# Fitting an antibody Fv to the helices of a Coat F domain

A helical surface that mixes methionine, leucine and tyrosine with charged side chains poses a chemical problem: a binder has to cover the greasy parts without stranding the charges away from water. The target here, a Coat F domain-containing protein from Bacillaceae (possibly just one domain of it), presented such a surface. All structures and binding changes below were predicted by a computational model, and none was observed experimentally.

Target sequence: MMALNNQMKELLDMATLTYLMAKRYEYVDPQKHMYYYQLHFQYVMQLEQQYMMMGGIGSPDQYNQYPIY

Starting Fv: VH: QVQLQQSGPRLVRPSQTLSLTCAISGDSITADGYFWSWIRQSPSRGLEWLGRTYYIIKPINKYAVSVESRITVNPDTSRNQFTLQLNSVTPEDTALYYCARMPIPNVSENKEEYWGQGTLVTVSS VL: QSALTQPASVSGSPGQSITISCTGTSSDGFNPNYIHWYQQHPDKAPKVLLYEATKRASGVSSRFSGSKSGNTASLTISGLQAEDQADYHCQSSGVGTPSVFGGGTKLTVL

A model of the two together, with the target as the first chain:
């Protein structure tokens, strides 16, 4: 099982938080819905990018992080 | 203007539950982009972040590891307030307790923090 | 849980510059971009000076500046004044991990 560092935990929780904020405004306020969903997508992309840079392969919800040094 | 007004008992006996309330005016506890936090300060440990809540569909909470087994932070959307409950207190929980509104990184456009007036709670028999 | 190390005290004379360090003591991915700095005068709540290591809060003098390198964030106060005598705290403030304050630094203006 792969261990998460604090940086990846932060990105995952931000992705989760922004997803829930987007869902709060789905069918209620399209501009806020899109705003939070774009933030959510940015955090998901950062997780995936960081995972791939560390040699991992997978979805945005996977963890694989080693200390940078 | 946003204001946070604290209330609650100032003396609590050991092993009892410490309960404090933070009433919010000038903003809503359901406002986007802010954590509603509890912090305490003592001479021996300085400033100590205890936990926070954020309300979306339900409360989403995070707590300091040192107190996570004893702490609950409860938002009350109908009264526009949030509470701190700390179970099984000891004299080491004696501190000046603050509530605060803190911006969520990258979400809030307003970076201002608002702090309550502070409540000195003494845990003593 | 990560800890933040600050010097217990620093001192300086009026007009001098002083620097207060805040160093992560954990090997678990310290990020200085989440460091905030607070000033606290006696009997008052802390007031945010800098957020995200280098950004000044509204109304804060340009004499207060921040920097970051590696596992350390630093607060620099230039042109030291008597009213700068206070406690200074750093905080790591994120979403995914519990927030934590440093131990605090008492600044004495000589």
């Amino acid at each position: 099982m792969m261990a998460l560092n604090n940086q990846m935990k932060e990105l995952l929780d931000m992705a989760t938080l922004t997803y829930l904020m987007a869902k709060r405004y789905e069918y209620v306020d399209p501009q806020k819905h899109m705003y939070y969903y774009q933030l959510h997508f940015q955090y998901v992309m950062q997780l995936e990018q960081q995972y791939m840079m560390m040699g991992g392969i997978g979805s945005p919800d996977q963890y694989n992080q080693y200390p940078i040094y | 203007q946003v204001q946070l007004q604290q209330s609650g008992p100032r003396l609590v006996r050991p092993s009892q539950t410490l309960s404090l309330t933070c009433a919010i005016s000038g903003d809503s506890i359901t406002a986007d982009g802010y954590f509603w936090s509890w912090i305490r300060q003592s001479p021996s440990r300085g400033l100590e972040w205890l936990g926070r809540t954020y309300y979306i569909i339900k409360p989403i909470n995070k707590y300091a590891v040192s107190v996570e087994s004893r702490i609950t932070v409860n938002p009350d959307t109908s009264r526009n307030q949030f509470t701190l409950q700390l179970n099984s207190v000891t004299p080491e929980d004696t501190a000046l307790y603050y509530c605060a509104r803190m911006p969520i990184p990258n979400v809030s456009e307003n970076k201002e923090e608002y702090w309550g007036q502070g409540t000195l709670v003494t845990v003593s028999s | 849980q990560s800890a933040l190390t600050q010097p217990a005290s620093v001192s300086g004379s009026p007009g001098q510059s002083i620097t207060i360090s805040c160093t992560g003591t954990s090997s678990d991915g310290f990020n200085p971009n989440y460091i905030h700095w607070y000033q606290q005068h006696p009997d008052k709540a802390p007031k945010v000076l800098l957020y995200e290591a280098t950004k000044r809060a509204s109304g804060v003098s340009s004499r207060f500046s921040g920097s970051k390198s590696g596992n350390t964030a630093s607060l620099t106060i230039s042109g030291l004044q008597a009213e700068d005598q206070a406690d200074y705290h750093c905080q790591s403030s994120g979403v995914g991990t519990p927030s934590v304050f440093g131990g605090g630094t008492k600044l004495t203006v000589l």

Numbering runs sequentially along each chain and follows no antibody scheme. Each trial was compared with the baseline, the best design up to that point. The model could not place the starting Fv on the target with confidence.

## Trial 1: heavy-chain A31I + D32A

With A31I + D32A in CDR-H1, the Fv was less likely to bind, by the model. The pair added hydrophobic bulk and removed a negative charge, but neither design had a reliable placement, so no contacts could explain the decline. The start remained the baseline.

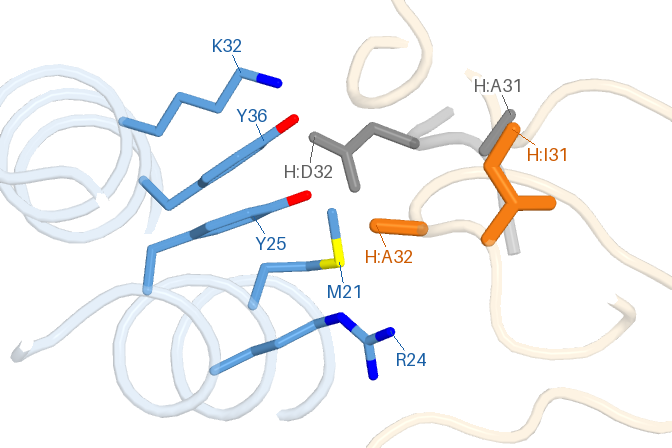
Heavy-chain A31I + D32A near target Met21, Arg24, Tyr25, Lys32 and Tyr36, with old side chains gray, new ones orange and target residues blue. Throughout, dashed lines are the polar contacts of just the one model drawn; the description keeps to bonds found in a majority of the models.

## Trial 2: heavy-chain T30S + N106G

T30S + N106G, in CDR-H1 and CDR-H3 respectively, was predicted to be tolerated, with essentially no change. Both side chains became smaller, the binding geometry stayed uncertain, and neither mutation was kept.

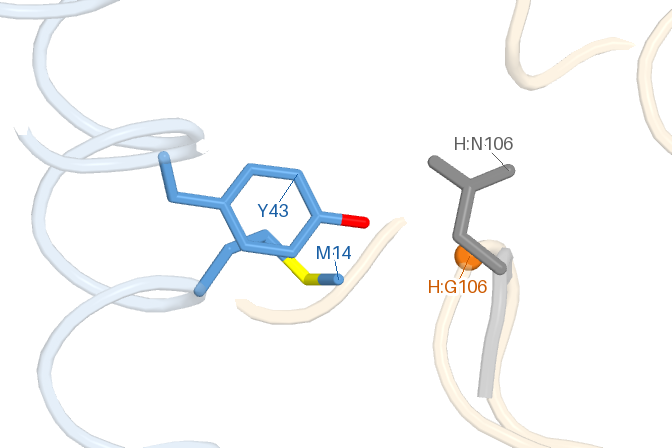
Heavy-chain N106G with target Met14 and Tyr43.

## Trial 3: heavy-chain E109L + light-chain G94A

Predicted affinity rose with E109L + G94A, in CDR-H3 and CDR-L3, and the pair entered the baseline. The Fv now had a credible placement, although heavy-chain Leu109 made no consistent target contact and light-chain Ala94 only grazed target Glu10.

Direct contacts therefore explained little. Removing a charge or stiffening a loop by replacing glycine may have helped, but the two mutations were not tested apart.

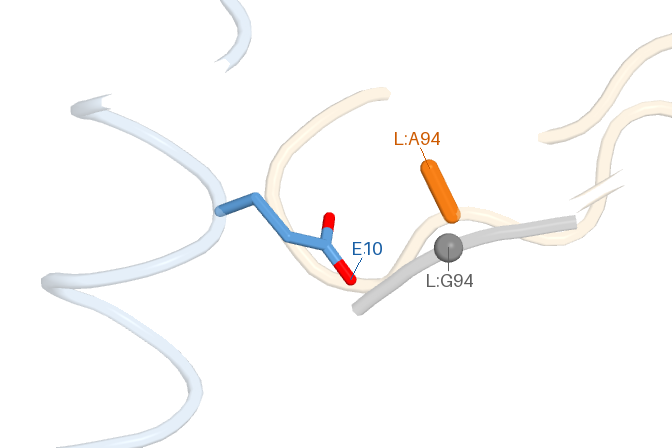
Light-chain G94A beside target Glu10.

## Trial 4: heavy-chain V107Y + light-chain V95R

V107Y + V95R was predicted to be severely damaging and was discarded. In the baseline, heavy-chain Val107 in CDR-H3 rested against target Met21. Light-chain Val95 in CDR-L3 lay against target Glu10 and Met14, with a backbone hydrogen bond to that glutamate.

The variant could not be placed reliably. Either larger side chain may have crowded a space suited to valine, even with an acidic partner near the new arginine.

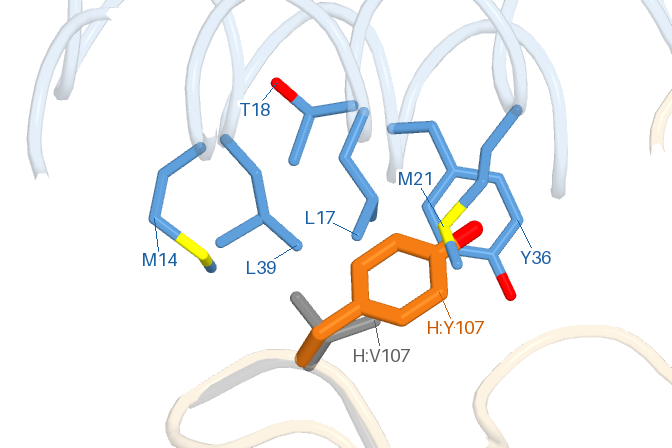
Heavy-chain V107Y overlaid on the earlier pose, among target Met14, Leu17, Thr18, Met21, Tyr36 and Leu39.

## Trial 5: heavy-chain D32E + Y54F

D32E + Y54F was predicted to be advantageous, and both mutations were carried forward. In CDR-H1, Asp32 had formed salt bridges with target Arg24 and Lys32, and had both hydrogen-bonded and packed with target Tyr25 and Tyr36. The longer glutamate kept only the Lys32 bridge and the Tyr36 hydrogen bond.

In CDR-H2, Phe54 retained the tyrosine's contact with target Leu17 and added Met21. Heavy-chain Val107 also gained packing against target Met14 and Thr18 and a backbone hydrogen bond to target Tyr35. Better nonpolar packing plausibly outweighed the lost polar contacts, though neither mutation could be credited alone.

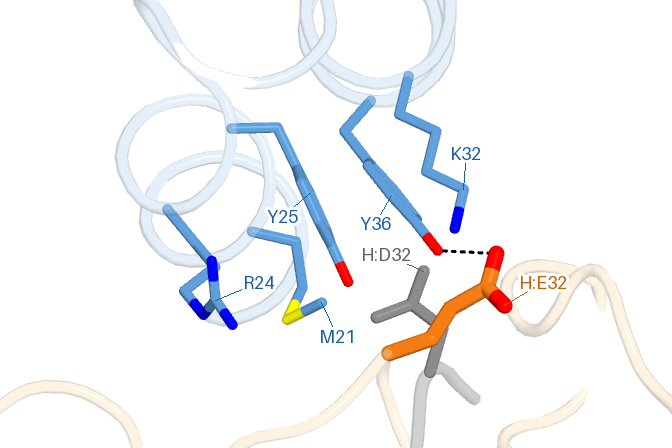
Heavy-chain D32E with target Met21, Arg24, Tyr25, Lys32 and Tyr36.

## Trial 6: heavy-chain I104L

I104L in CDR-H3 made predicted affinity fall sharply, so the isoleucine stayed. It had nestled against target Met14 and Leu17, whereas the leucine variant had no dependable binding geometry. The two side chains have the same size but branch at different carbons, which suggested that shape or backbone preference mattered here beyond hydrophobicity.

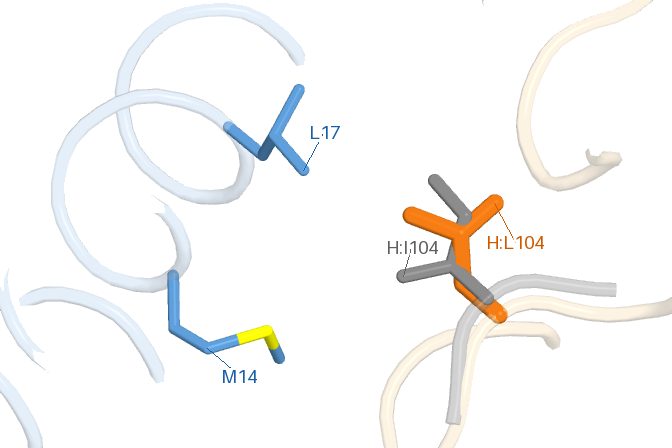
Heavy-chain I104L beside target Met14 and Leu17.

## Trial 7: heavy-chain I60P

I60P in CDR-H2 made the Fv more likely to bind, by the model, and joined the baseline. The isoleucine had only brushed target Thr16, Leu17 and Leu20, and the proline made no lasting contact.

Elsewhere, heavy-chain Lys58 gained packing against target Leu20, heavy-chain Pro59 met target Asp13, and heavy-chain Thr30 gained a hydrogen bond to target Arg24. In exchange, heavy-chain Glu32 lost its hydrogen bond to target Tyr36, and heavy-chain Ile56 left target Met21 and Arg24. Because proline restricts the backbone, it may have helped by positioning its neighbors.

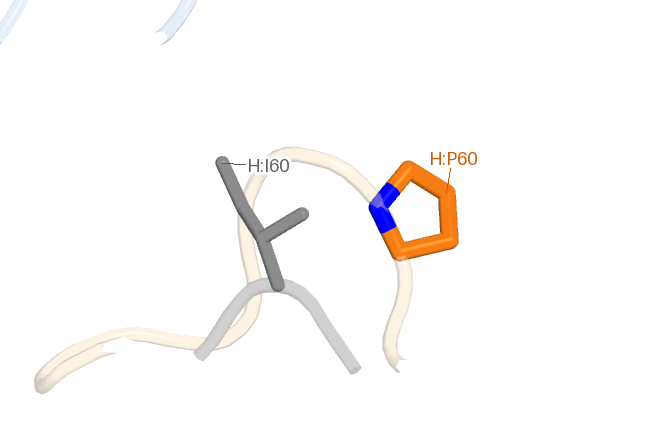
Heavy-chain I60P, with the old binder overlaid on the new pose and no target residue near enough to draw.

## Trial 8: heavy-chain E32V + P59W

Predicted affinity fell steeply with E32V + P59W, and the baseline stood. Pro59 in CDR-H2 had fitted against target Asp13, Thr16 and Leu17, but tryptophan found no steady partner. In CDR-H1, Val32 packed against target Met21 and Arg24, which the glutamate had only skimmed.

The Fv shifted and picked up other contacts, but heavy-chain Thr30 lost its hydrogen bonds to target Arg24, and heavy-chain Phe35 left target Leu17. The new packing apparently could not compensate.

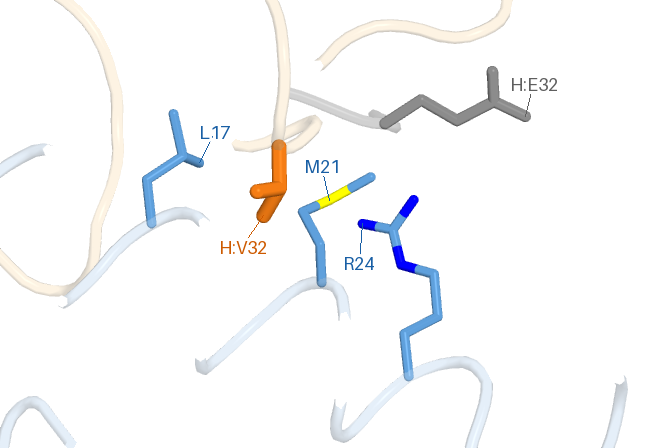
Heavy-chain E32V near target Leu17, Met21 and Arg24, with the old binder overlaid on the new pose.

## Trial 9: heavy-chain A31I

On its own, A31I in CDR-H1 was predicted to be strongly damaging and was not kept. Alanine and isoleucine alike made only glancing contact with target Arg24. However, heavy-chain Thr30 lost a hydrogen bond to that arginine, and heavy-chain Phe54 and Lys58 lost target Leu20, although heavy-chain Glu32 gained contacts with target Tyr25. The added bulk probably disturbed nearby interactions while supplying little itself.

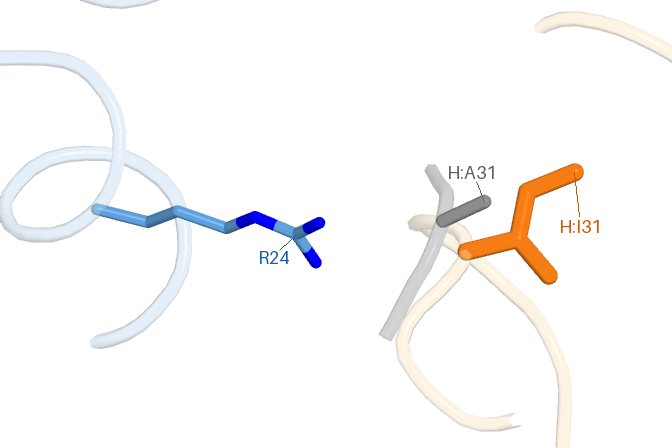
Heavy-chain A31I beside target Arg24.

## Trial 10: light-chain V95Y + T97E

With V95Y + T97E in CDR-L3, the Fv was far less likely to bind, by the model, and both were dropped. Light-chain Val95 had engaged target Glu10 and Met14, while light-chain Thr97 leaned on target Asn6. No convincing placement remained.

As in trial 4, a large residue at position 95 may not have fitted. The new glutamate could also have been repelled by target Glu10.

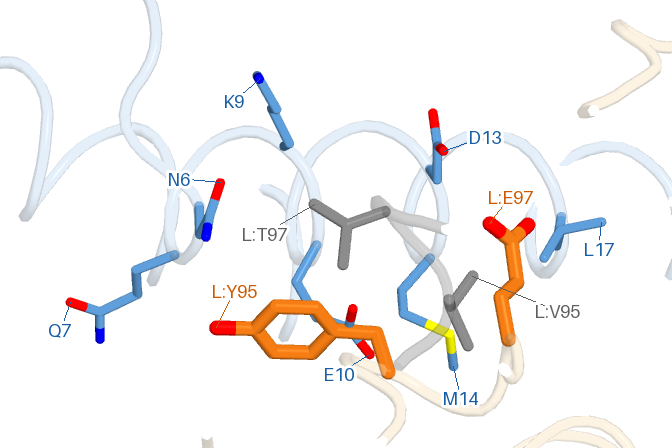
Light-chain V95Y + T97E overlaid on the earlier pose, near target residues including Asn6, Glu10, Asp13 and Met14.

## Trial 11: heavy-chain E32I + P59S

E32I + P59S brought a large fall in predicted affinity, leaving the baseline unchanged. Heavy-chain Ile32 packed against target Met21, while heavy-chain Ser59 touched target Tyr66 instead of the proline's partners, Asp13, Thr16 and Leu17.

As in trial 8, the Fv shifted, separating heavy-chain Thr30 from target Arg24 and heavy-chain Phe35 from target Leu17. Similar results with large and small replacements hinted that Pro59 itself mattered, but both trials also made heavy-chain position 32 hydrophobic, an equally possible cause.

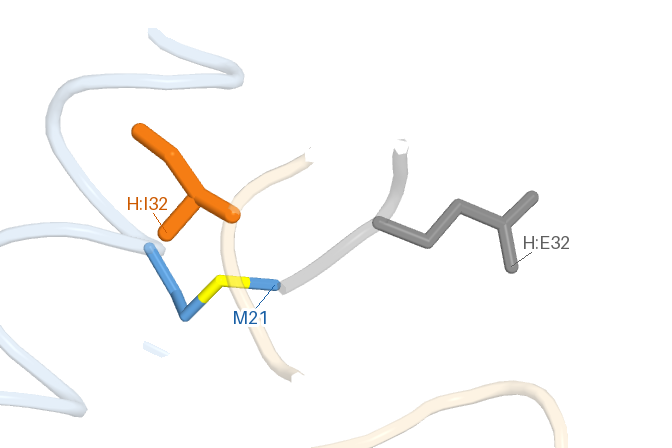
Heavy-chain E32I beside target Met21, with the old binder overlaid on the new pose.

## Trial 12: heavy-chain I104L + P105M

The CDR-H3 pair I104L + P105M was predicted to be highly damaging and was rejected. Heavy-chain Leu104 kept target Met14 but lost Leu17. Where heavy-chain Pro105 had lightly touched target Met14 and Tyr43, methionine packed against target Leu39, Gln42 and Tyr43. Both new residues made backbone hydrogen bonds to that tyrosine.

These contacts belonged to a different binding orientation, so they were not simple additions to the old interface. The methionine did not rescue I104L.

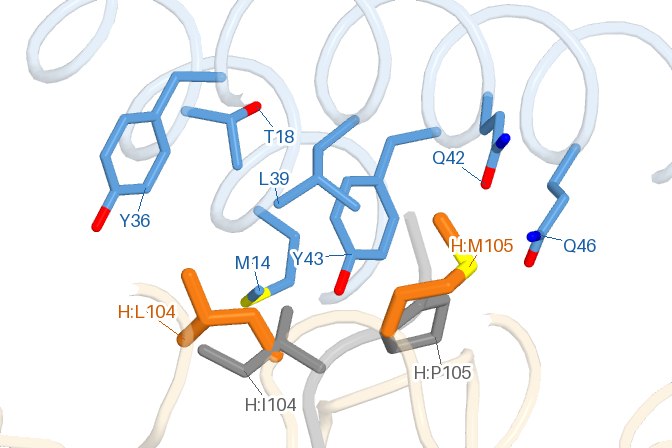
Heavy-chain I104L + P105M near target residues including Met14, Leu39, Gln42 and Tyr43, with the old binder overlaid on the new pose.

## Trial 13: heavy-chain P59R + L109F

By the model, P59R + L109F made binding much less likely, and neither was retained. In the baseline, heavy-chain Pro59 sat against target Asp13, Thr16 and Leu17, and heavy-chain Leu109 by now rested on target Tyr35.

The variant had no trustworthy placement, although arginine might in principle have paired with the aspartate and phenylalanine with the tyrosine. Lost proline rigidity would fit the other trials at position 59, but the phenylalanine could not be ruled out.

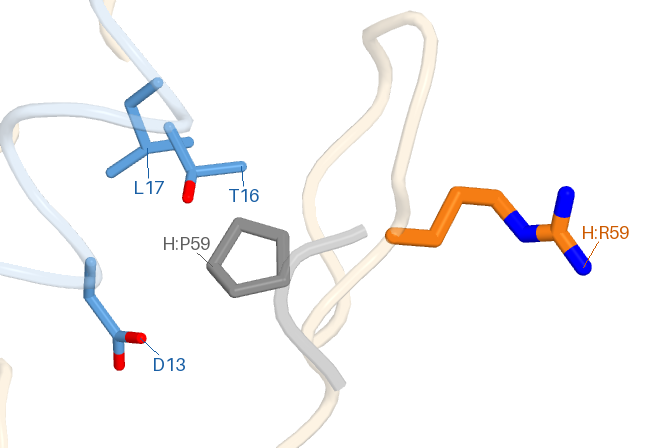
Heavy-chain P59R overlaid on the earlier pose, with target Asp13, Thr16 and Leu17.

## Trial 14: heavy-chain L109K + light-chain G96Y

For L109K + G96Y, predicted affinity fell heavily, and the baseline held. Heavy-chain Leu109 had contacted target Tyr35, and Gly96 in CDR-L3 had made a backbone hydrogen bond to target Glu10. The model could no longer settle the Fv on the target. Glycine may have allowed a close approach that tyrosine blocked, or lysine may have been a poor substitute for leucine's nonpolar packing.

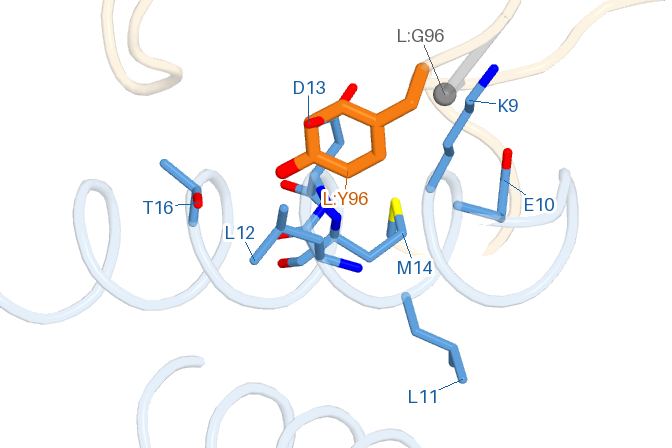
Light-chain G96Y overlaid on the earlier pose, near target residues including Lys9, Glu10, Asp13 and Met14.

## Trial 15: heavy-chain N106I

N106I in CDR-H3 was predicted to be damaging and was left out. The asparagine had hydrogen-bonded to target Tyr43, packed against Leu39 and made a backbone hydrogen bond to Tyr35. Isoleucine traded these for packing against target Met14.

Despite some new packing elsewhere, heavy-chain Thr30, Phe35 and Phe54 lost contacts with target Arg24, Leu17 and Met21, respectively. A polar amide seemed to suit this tyrosine-rich area better than a branched hydrocarbon. The neutral result with glycine in trial 2 said little, since it preceded any reliable placement.

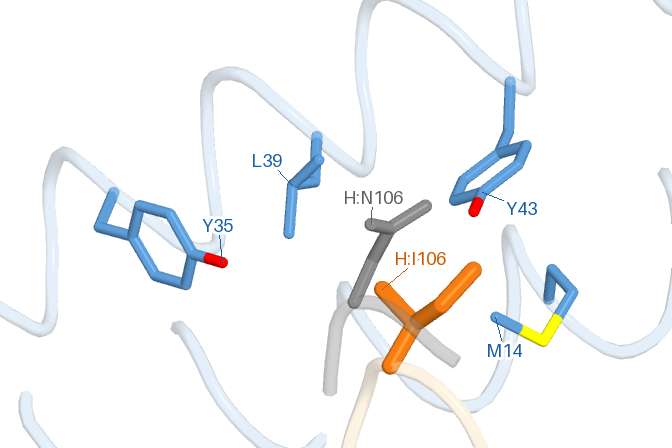
Heavy-chain N106I with target Met14, Tyr35, Leu39 and Tyr43.

## The final design

The best design came from trial 7 and carried heavy-chain D32E + Y54F + I60P + E109L with light-chain G94A. It was far more likely to bind than the start, by the model, although confidence in its interface was only moderate.

Final Fv: VH: QVQLQQSGPRLVRPSQTLSLTCAISGDSITAEGYFWSWIRQSPSRGLEWLGRTFYIIKPPNKYAVSVESRITVNPDTSRNQFTLQLNSVTPEDTALYYCARMPIPNVSLNKEEYWGQGTLVTVSS VL: QSALTQPASVSGSPGQSITISCTGTSSDGFNPNYIHWYQQHPDKAPKVLLYEATKRASGVSSRFSGSKSGNTASLTISGLQAEDQADYHCQSSAVGTPSVFGGGTKLTVL

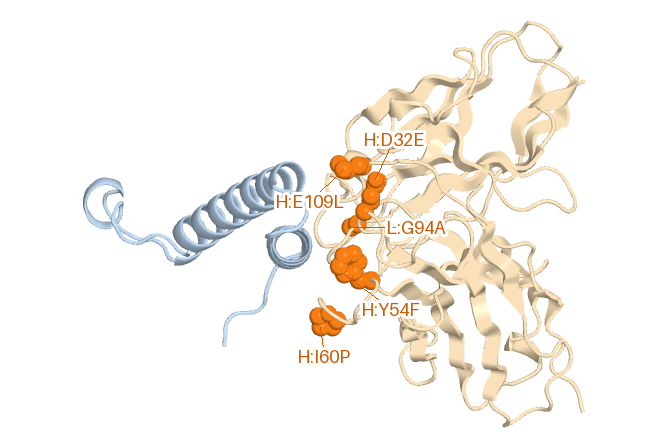
The final complex, with the target pale blue, the binder pale orange and side chains that differ from the start as orange spheres.

## What this target wants from a binder

The predictions favored closely fitted nonpolar side chains over target Met14, Leu17, Leu20 and Met21. Heavy-chain Phe35, Phe54, Ile56, Pro59 and Ile104 supplied them, with heavy-chain Pro60 probably shaping CDR-H2. Single mutations supported isoleucine at heavy-chain 104, proline at 60, a small residue at 31 and asparagine at 106.

Around that core, the favored contacts were largely polar: heavy-chain Thr30 with target Arg24, heavy-chain framework Lys62 with target Asp13, and heavy-chain Asn106 with target Tyr43. Heavy-chain Val107 made a backbone hydrogen bond to target Tyr36, and heavy-chain Leu109 covered target Tyr35. Compact light-chain Val95 and Gly96 held target Glu10 through backbone hydrogen bonds.

The predictions argued against leucine at heavy-chain 104 and isoleucine at heavy-chain 31 or 106. On the weaker evidence of paired mutations, they also disfavored replacing heavy-chain Pro59 or Leu109, making heavy-chain 32 hydrophobic, and enlarging heavy-chain 107 or light-chain 95 and 96.